User: What surface does this 73-residue minibinder cover on its target, a polyketide cyclase from Alphaproteobacteria?

Target: MKTVHLSHDYPVSPERLWALATDYGALARVMEGIIAFEGLPEGRVREGQQVDVMVSLFGKLPKQPYHMEVLECDDSRMVLRSSEKGAGVKAWRHKLSVTPTAEGSRLTDRIEIEAGMLTGVFALWARYLYGARHKPRLRLLESGAY

Starting binder: LLEELLGIAADIMKDVKKRLEQAEADGDFDAYTNGGEDDDLNGNVTVDADLAAIAALLLFIVIELVKKAKANQ

Expert: It covers the target's helix from Val121 to Lys135, the patch around Phe58, and the N-terminal strand. All structures and outcomes here are computed, not measured. Each variant changes the incumbent, the best binder so far, and is compared with it.

User: Could Ile12→Phe with Leu41→Pro boost binding?

Expert: No, predicted binding falls sharply. Binder Ile12 rests against target Phe58, Lys60 and Leu61, and binder Leu41 against target Ala123, Leu124 and Arg127. The variant cannot be placed reliably, so its contacts are unknown.

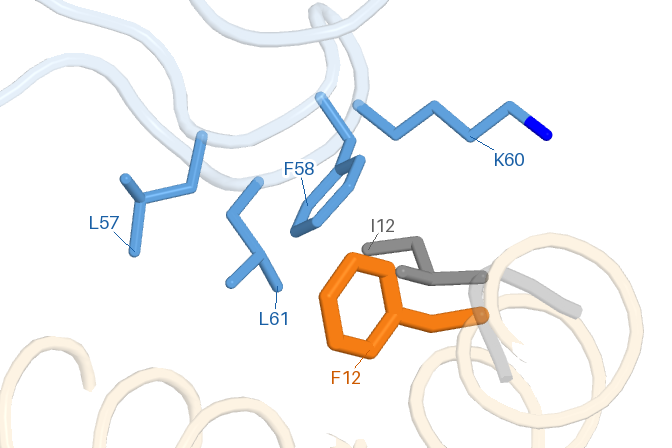
Ile12→Phe overlaid on the incumbent's pose near target Phe58 and Leu61, with the old side chain gray, the new orange and target residues blue. Dashes in these pictures mark polar contacts in a single prediction; the text goes by what most predictions agree on, which may be fewer bonds.

User: Up, down or flat after Asp26→Asn and Ala53→Ser?

Expert: Far down, in the prediction, with no dependable structure. Losing the salt bridge to target Lys135 or setting a hydroxyl against target Leu124 could be responsible.

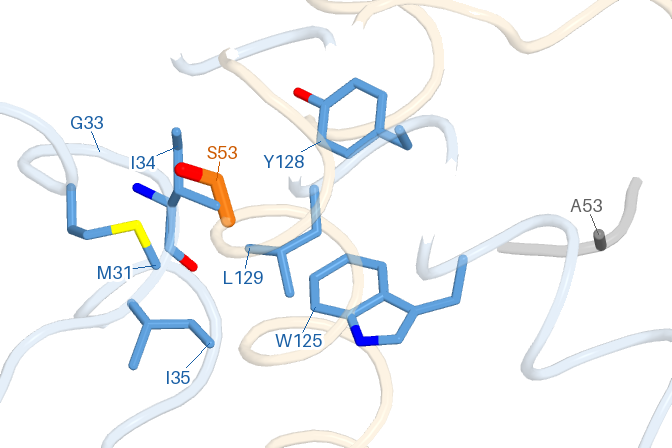
Ala53→Ser overlaid on the incumbent's pose, with target Trp125 and Tyr128.

User: Do Leu20→Phe and Asp50→Asn make the binder stick better?

Expert: No, predicted binding stays roughly level, so the incumbent remains. Phenylalanine meets target Tyr128 as leucine does, and binder position 50, still polar, still only grazes the target helix.

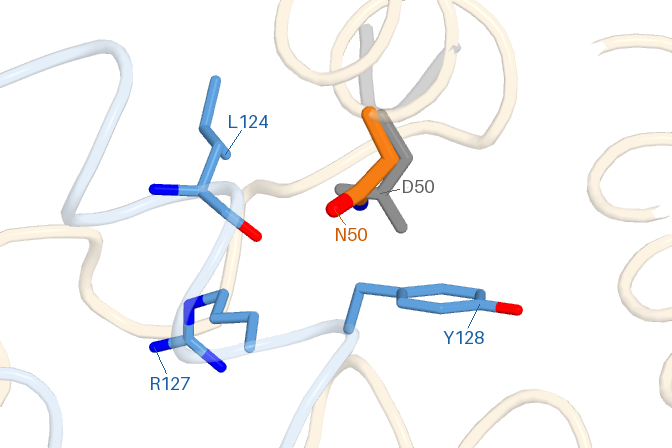
Asp50→Asn beside target Leu124, Arg127 and Tyr128.

User: Leu20→Ile with Leu41→Thr would impair recognition: true or false?

Expert: True, modelled recognition suffers. The variant's placement is uncertain, but these beta-branched residues may fit target Tyr128 and Leu124 less well than the leucines do.

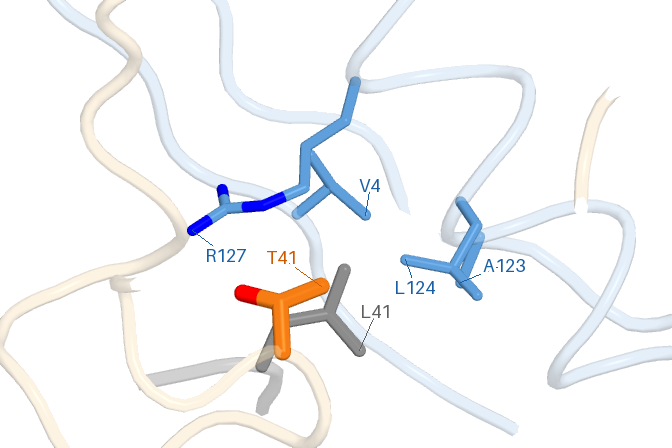
Leu41→Thr overlaid on the incumbent's pose near target Ala123, Leu124 and Arg127.

User: Briefly, how do Leu41→Asp and Phe60→Pro affect binding?

Expert: They erode predicted binding severely, leaving no credible complex. Aspartate may bring charge against target Leu124, while proline removes the ring lying on target Gly88 and Leu118 and could kink the binder's third helix.

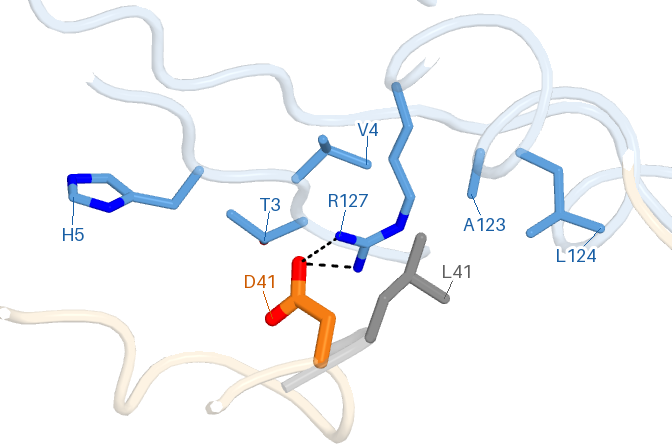
Leu41→Asp among target Val4, Leu124 and Arg127.

User: Rate Arg19→Glu with Leu57→Val.

Expert: Beneficial, the prediction says, and this becomes the incumbent. Binder Glu19 keeps arginine's contact with target Tyr128 and adds a hydrogen bond. The smaller Val57 still meets target Phe122 and Trp125, and binder Ile54 now reaches that tryptophan, although binder Asp26 loses its salt bridge. Either change could account for the gain.

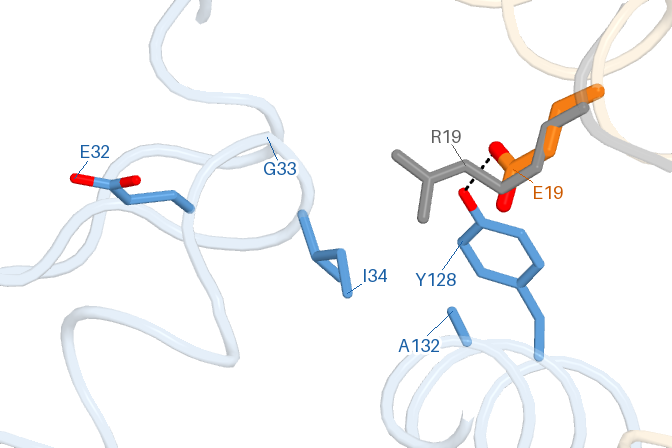
Arg19→Glu near target Tyr128 and Ala132.

User: Could Val16→Met with Asp50→Asn strengthen binding?

Expert: No, binding is expected to weaken. Both positions keep their partners, but binder Glu19 loses hold of target Tyr128, perhaps crowded by the longer methionine.

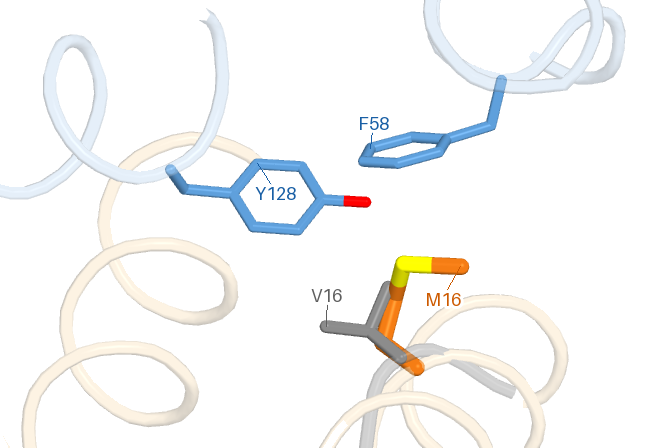
Val16→Met beside target Phe58 and Tyr128.

User: Asn34→Gln and Asp40→Leu: up, down or flat?

Expert: Down, as modelled. Binder Gln34 still bonds to target Ser7, but Leu40 gives up aspartate's hydrogen bonds to target Thr3, and binder Asp38 loses its bonds to target His5 and Arg110. The loop's polar grip seems to loosen.

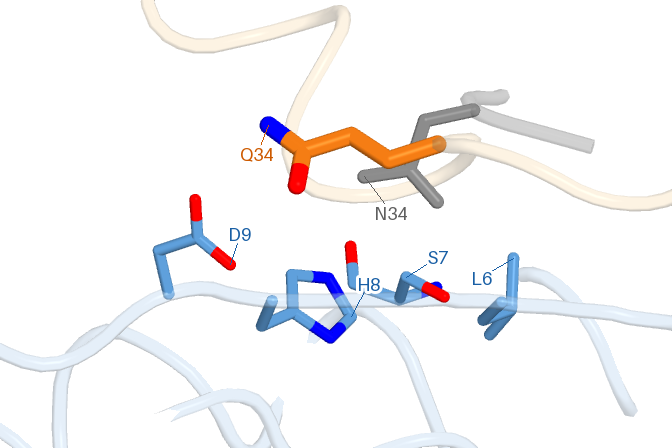
Asn34→Gln beside target Ser7 and His8.

User: Does the binder stick better with Thr33→Asp and Ala49→Trp?

Expert: No, predicted binding is much worse, and no trustworthy arrangement emerges. Both original residues only brush the target, so their contacts do not explain the drop.

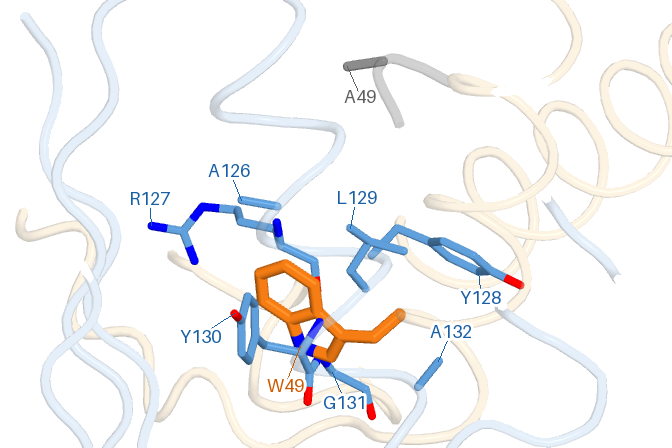
Ala49→Trp overlaid on the incumbent's pose near target Arg127 and Tyr128.

User: Tyr32→Trp with Ile54→Arg would impair recognition: true or false?

Expert: True, the computed loss is large, and the variant's placement is unresolved. Binder Tyr32 lies on target Tyr128, Gly131 and Ala132, where tryptophan may be too bulky. Binder Ile54 sits against target Trp125 and Tyr128, where arginine could bury a charge.

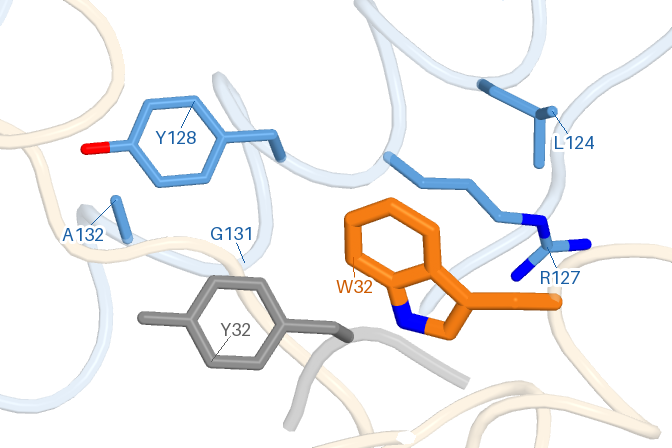
Tyr32→Trp overlaid on the incumbent's pose near target Tyr128, Gly131 and Ala132.

User: What do Ile12→Met and Val45→Asp do?

Expert: They greatly weaken predicted binding, with no reliable structure to inspect. Methionine may fit the target's Phe58 patch less snugly, or aspartate may be a poor substitute for valine against target Leu124.

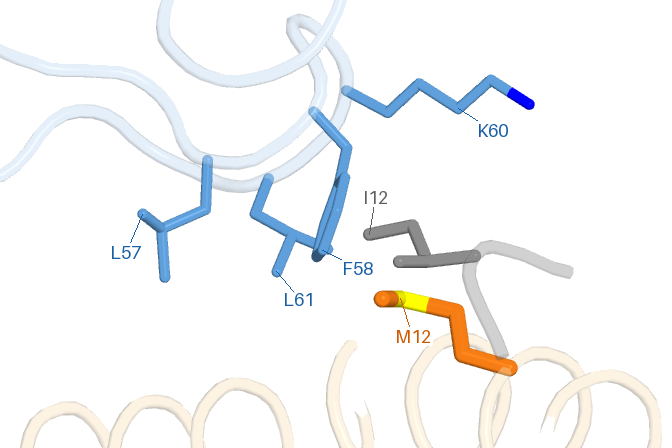
Ile12→Met near target Phe58, Lys60 and Leu61.

User: How would you rate Asp38→Ala with Val45→Phe?

Expert: Harmful, by the prediction. Alanine cannot keep the hydrogen bond to target His5 or the salt bridge to target Arg110. Phenylalanine meets target Arg127 but no longer Leu124, and binder Asp39 loses its salt bridge to that arginine.

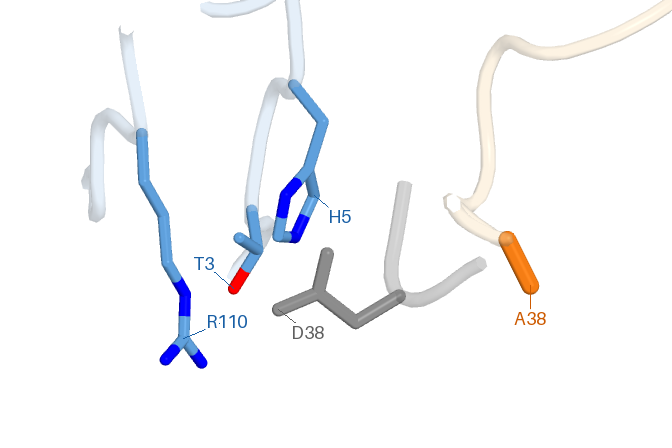
Asp38→Ala near target His5 and Arg110.

User: Could Ala49→Thr with Asp50→Leu boost binding?

Expert: Yes, predicted binding rises greatly, and both changes join the incumbent. Binder Leu50 nestles against target Leu124, Arg127 and Tyr128, a surface aspartate only skims. Binder position 49 remains a glancing contact, so covering this largely nonpolar surface with leucine is the likelier cause, though it is not tested alone.

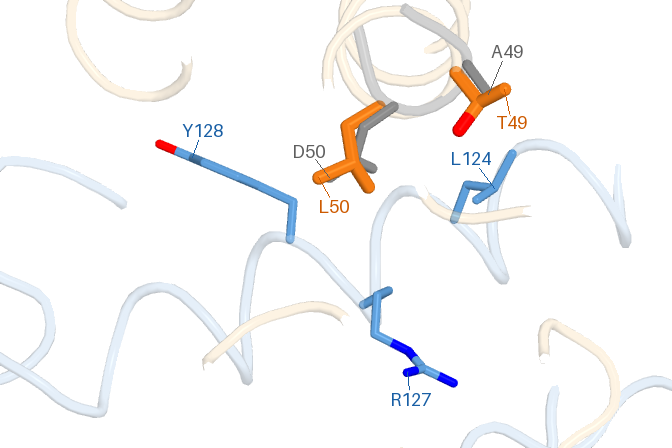
Asp50→Leu and Ala49→Thr with target Leu124, Arg127 and Tyr128.

User: Up, down or flat with Glu19→Tyr and Asp38→Val?

Expert: Down, as computed. Tyrosine loses glutamate's hydrogen bond to target Tyr128, and valine has no polar group to offer target His5 or Arg110.

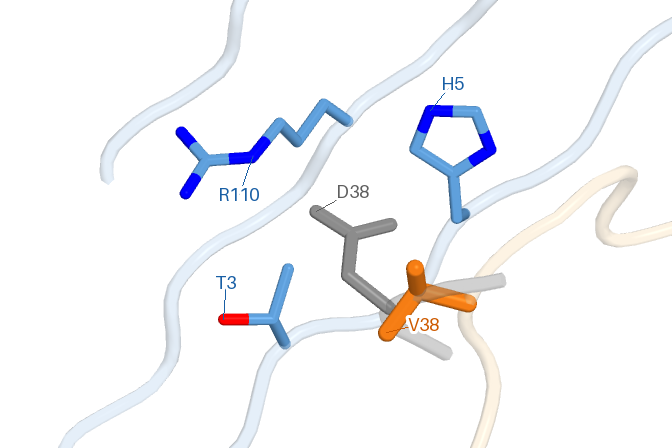
Asp38→Val near target His5 and Arg110.

User: Do Leu20→Met and Leu50→Pro tighten the binder's hold?

Expert: No, the predicted hold is far weaker. Methionine keeps contact with target Tyr128, but proline abandons leucine's packing against target Leu124, Arg127 and Tyr128 and may distort the binder's third helix.

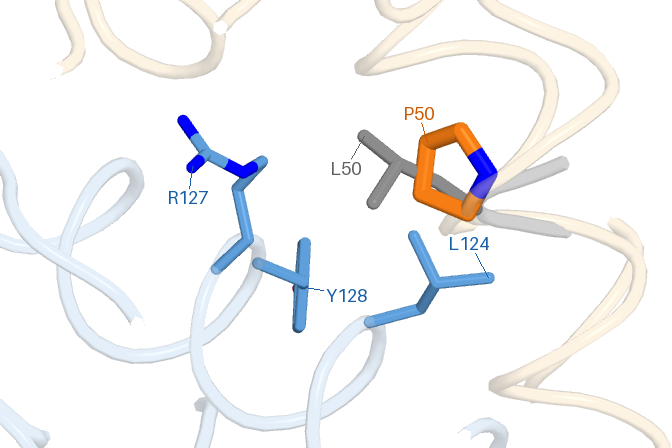
Leu50→Pro with target Leu124, Arg127 and Tyr128.

User: Asp30→Ser with Leu65→Thr would impair recognition: true or false?

Expert: False, modelled recognition stays about steady, and the incumbent stands. Binder position 30 has no lasting target contact either way. Threonine keeps target Pro62 but loses Gln64, suggesting a tolerant edge of the interface.

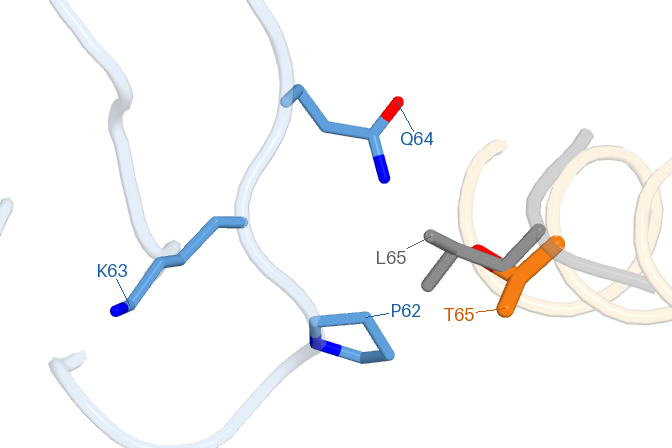
Leu65→Thr beside target Pro62 and Gln64.

User: Explain briefly how Glu3→Lys and Glu19→Arg affect binding.

Expert: They leave predicted binding much as it is, and neither is kept. Binder position 3 stays off the interface, while Arg19 loses the hydrogen bond to target Tyr128. That bond thus looks dispensable here, hinting that binder Val57 matters more in the earlier gain.

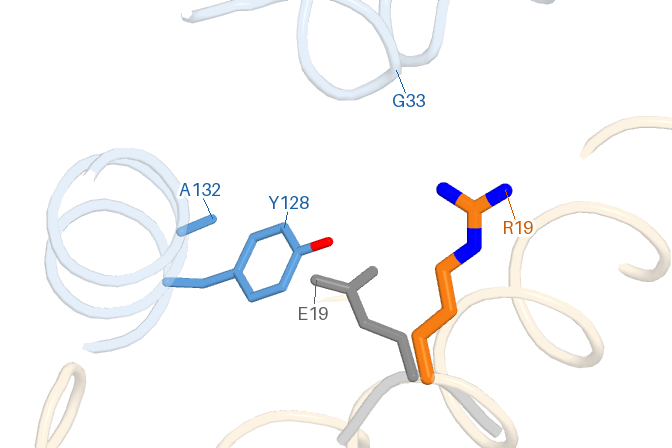
Glu19→Arg near target Gly33 and Tyr128.

User: Rate Leu41→Phe with Val57→Pro.

Expert: Very harmful, the prediction indicates. Phenylalanine loses leucine's contacts with target Val4 and Ala123. Proline keeps target Trp125 but loses Phe122 and, lacking a backbone NH, may disrupt the binder's helix.

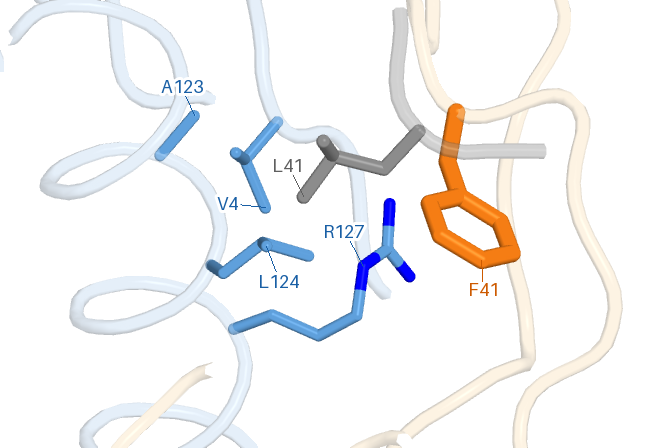
Leu41→Phe with target Val4, Ala123, Leu124 and Arg127.

User: Could Asp38→Ser with Val57→Gly improve binding?

Expert: No, expected binding drops steeply. Serine lets go of target His5 and Arg110, and binder Gly36 and Asp39 lose their hydrogen bonds to that histidine's backbone. Glycine has no side chain to set against target Phe122 and Trp125.

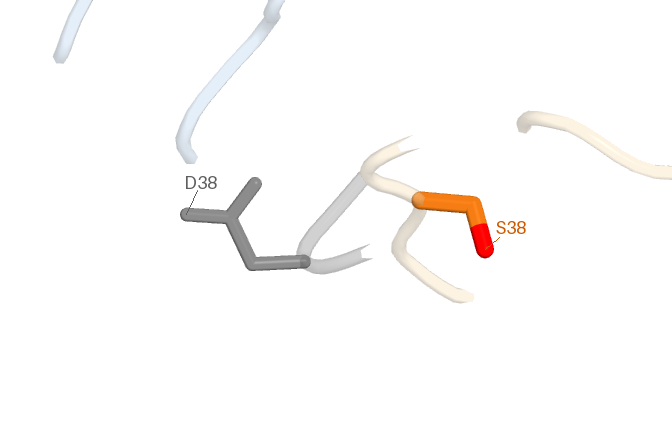
Asp38→Ser, with the incumbent overlaid on the variant's pose and no target residue close enough to draw.

User: Which design ranks highest overall?

Expert: The one carrying Arg19→Glu, Ala49→Thr, Asp50→Leu and Leu57→Val. Its interface is confidently modelled, and its predicted binding is far better than the start's.

Final binder: LLEELLGIAADIMKDVKKELEQAEADGDFDAYTNGGEDDDLNGNVTVDTLLAAIAAVLLFIVIELVKKAKANQ

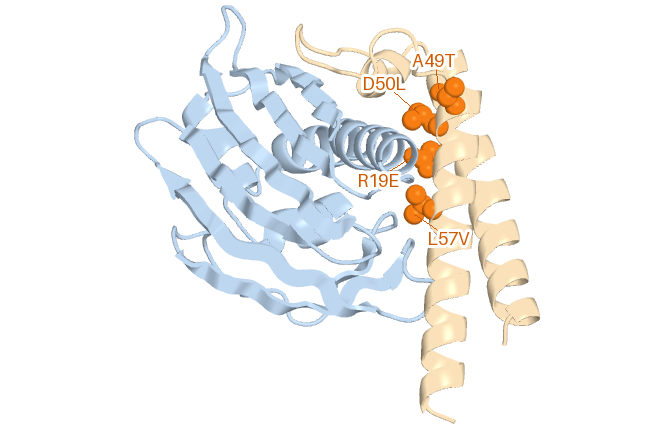
The final complex, with the target pale blue, the binder pale orange and side chains that differ from the start as orange spheres.

User: What does this target want from a binder?

Expert: The predictions favor nonpolar cover for the target helix. That means binder Leu50 against target Leu124, Arg127 and Tyr128, binder Ile54 and Val57 against the helix's aromatic rings, and binder Leu41 bridging to target Val4. Binder Ile12 covers the target's Phe58 patch, and binder Tyr32 and Phe60 add aromatic packing.

Along the target strand they favor an acidic binder loop: Asp38 for target His5 and Arg110, Asp39 for target His5 and nearby Arg127, and Asp40 for target Thr3. Binder positions 3, 30 and 65 look more forgiving.

They disfavor proline in the binder's third helix, glycine at 57, charge at 41, 45 or 54, and removal of the loop's aspartates. Because the changes come in pairs, each single-position preference remains an inference.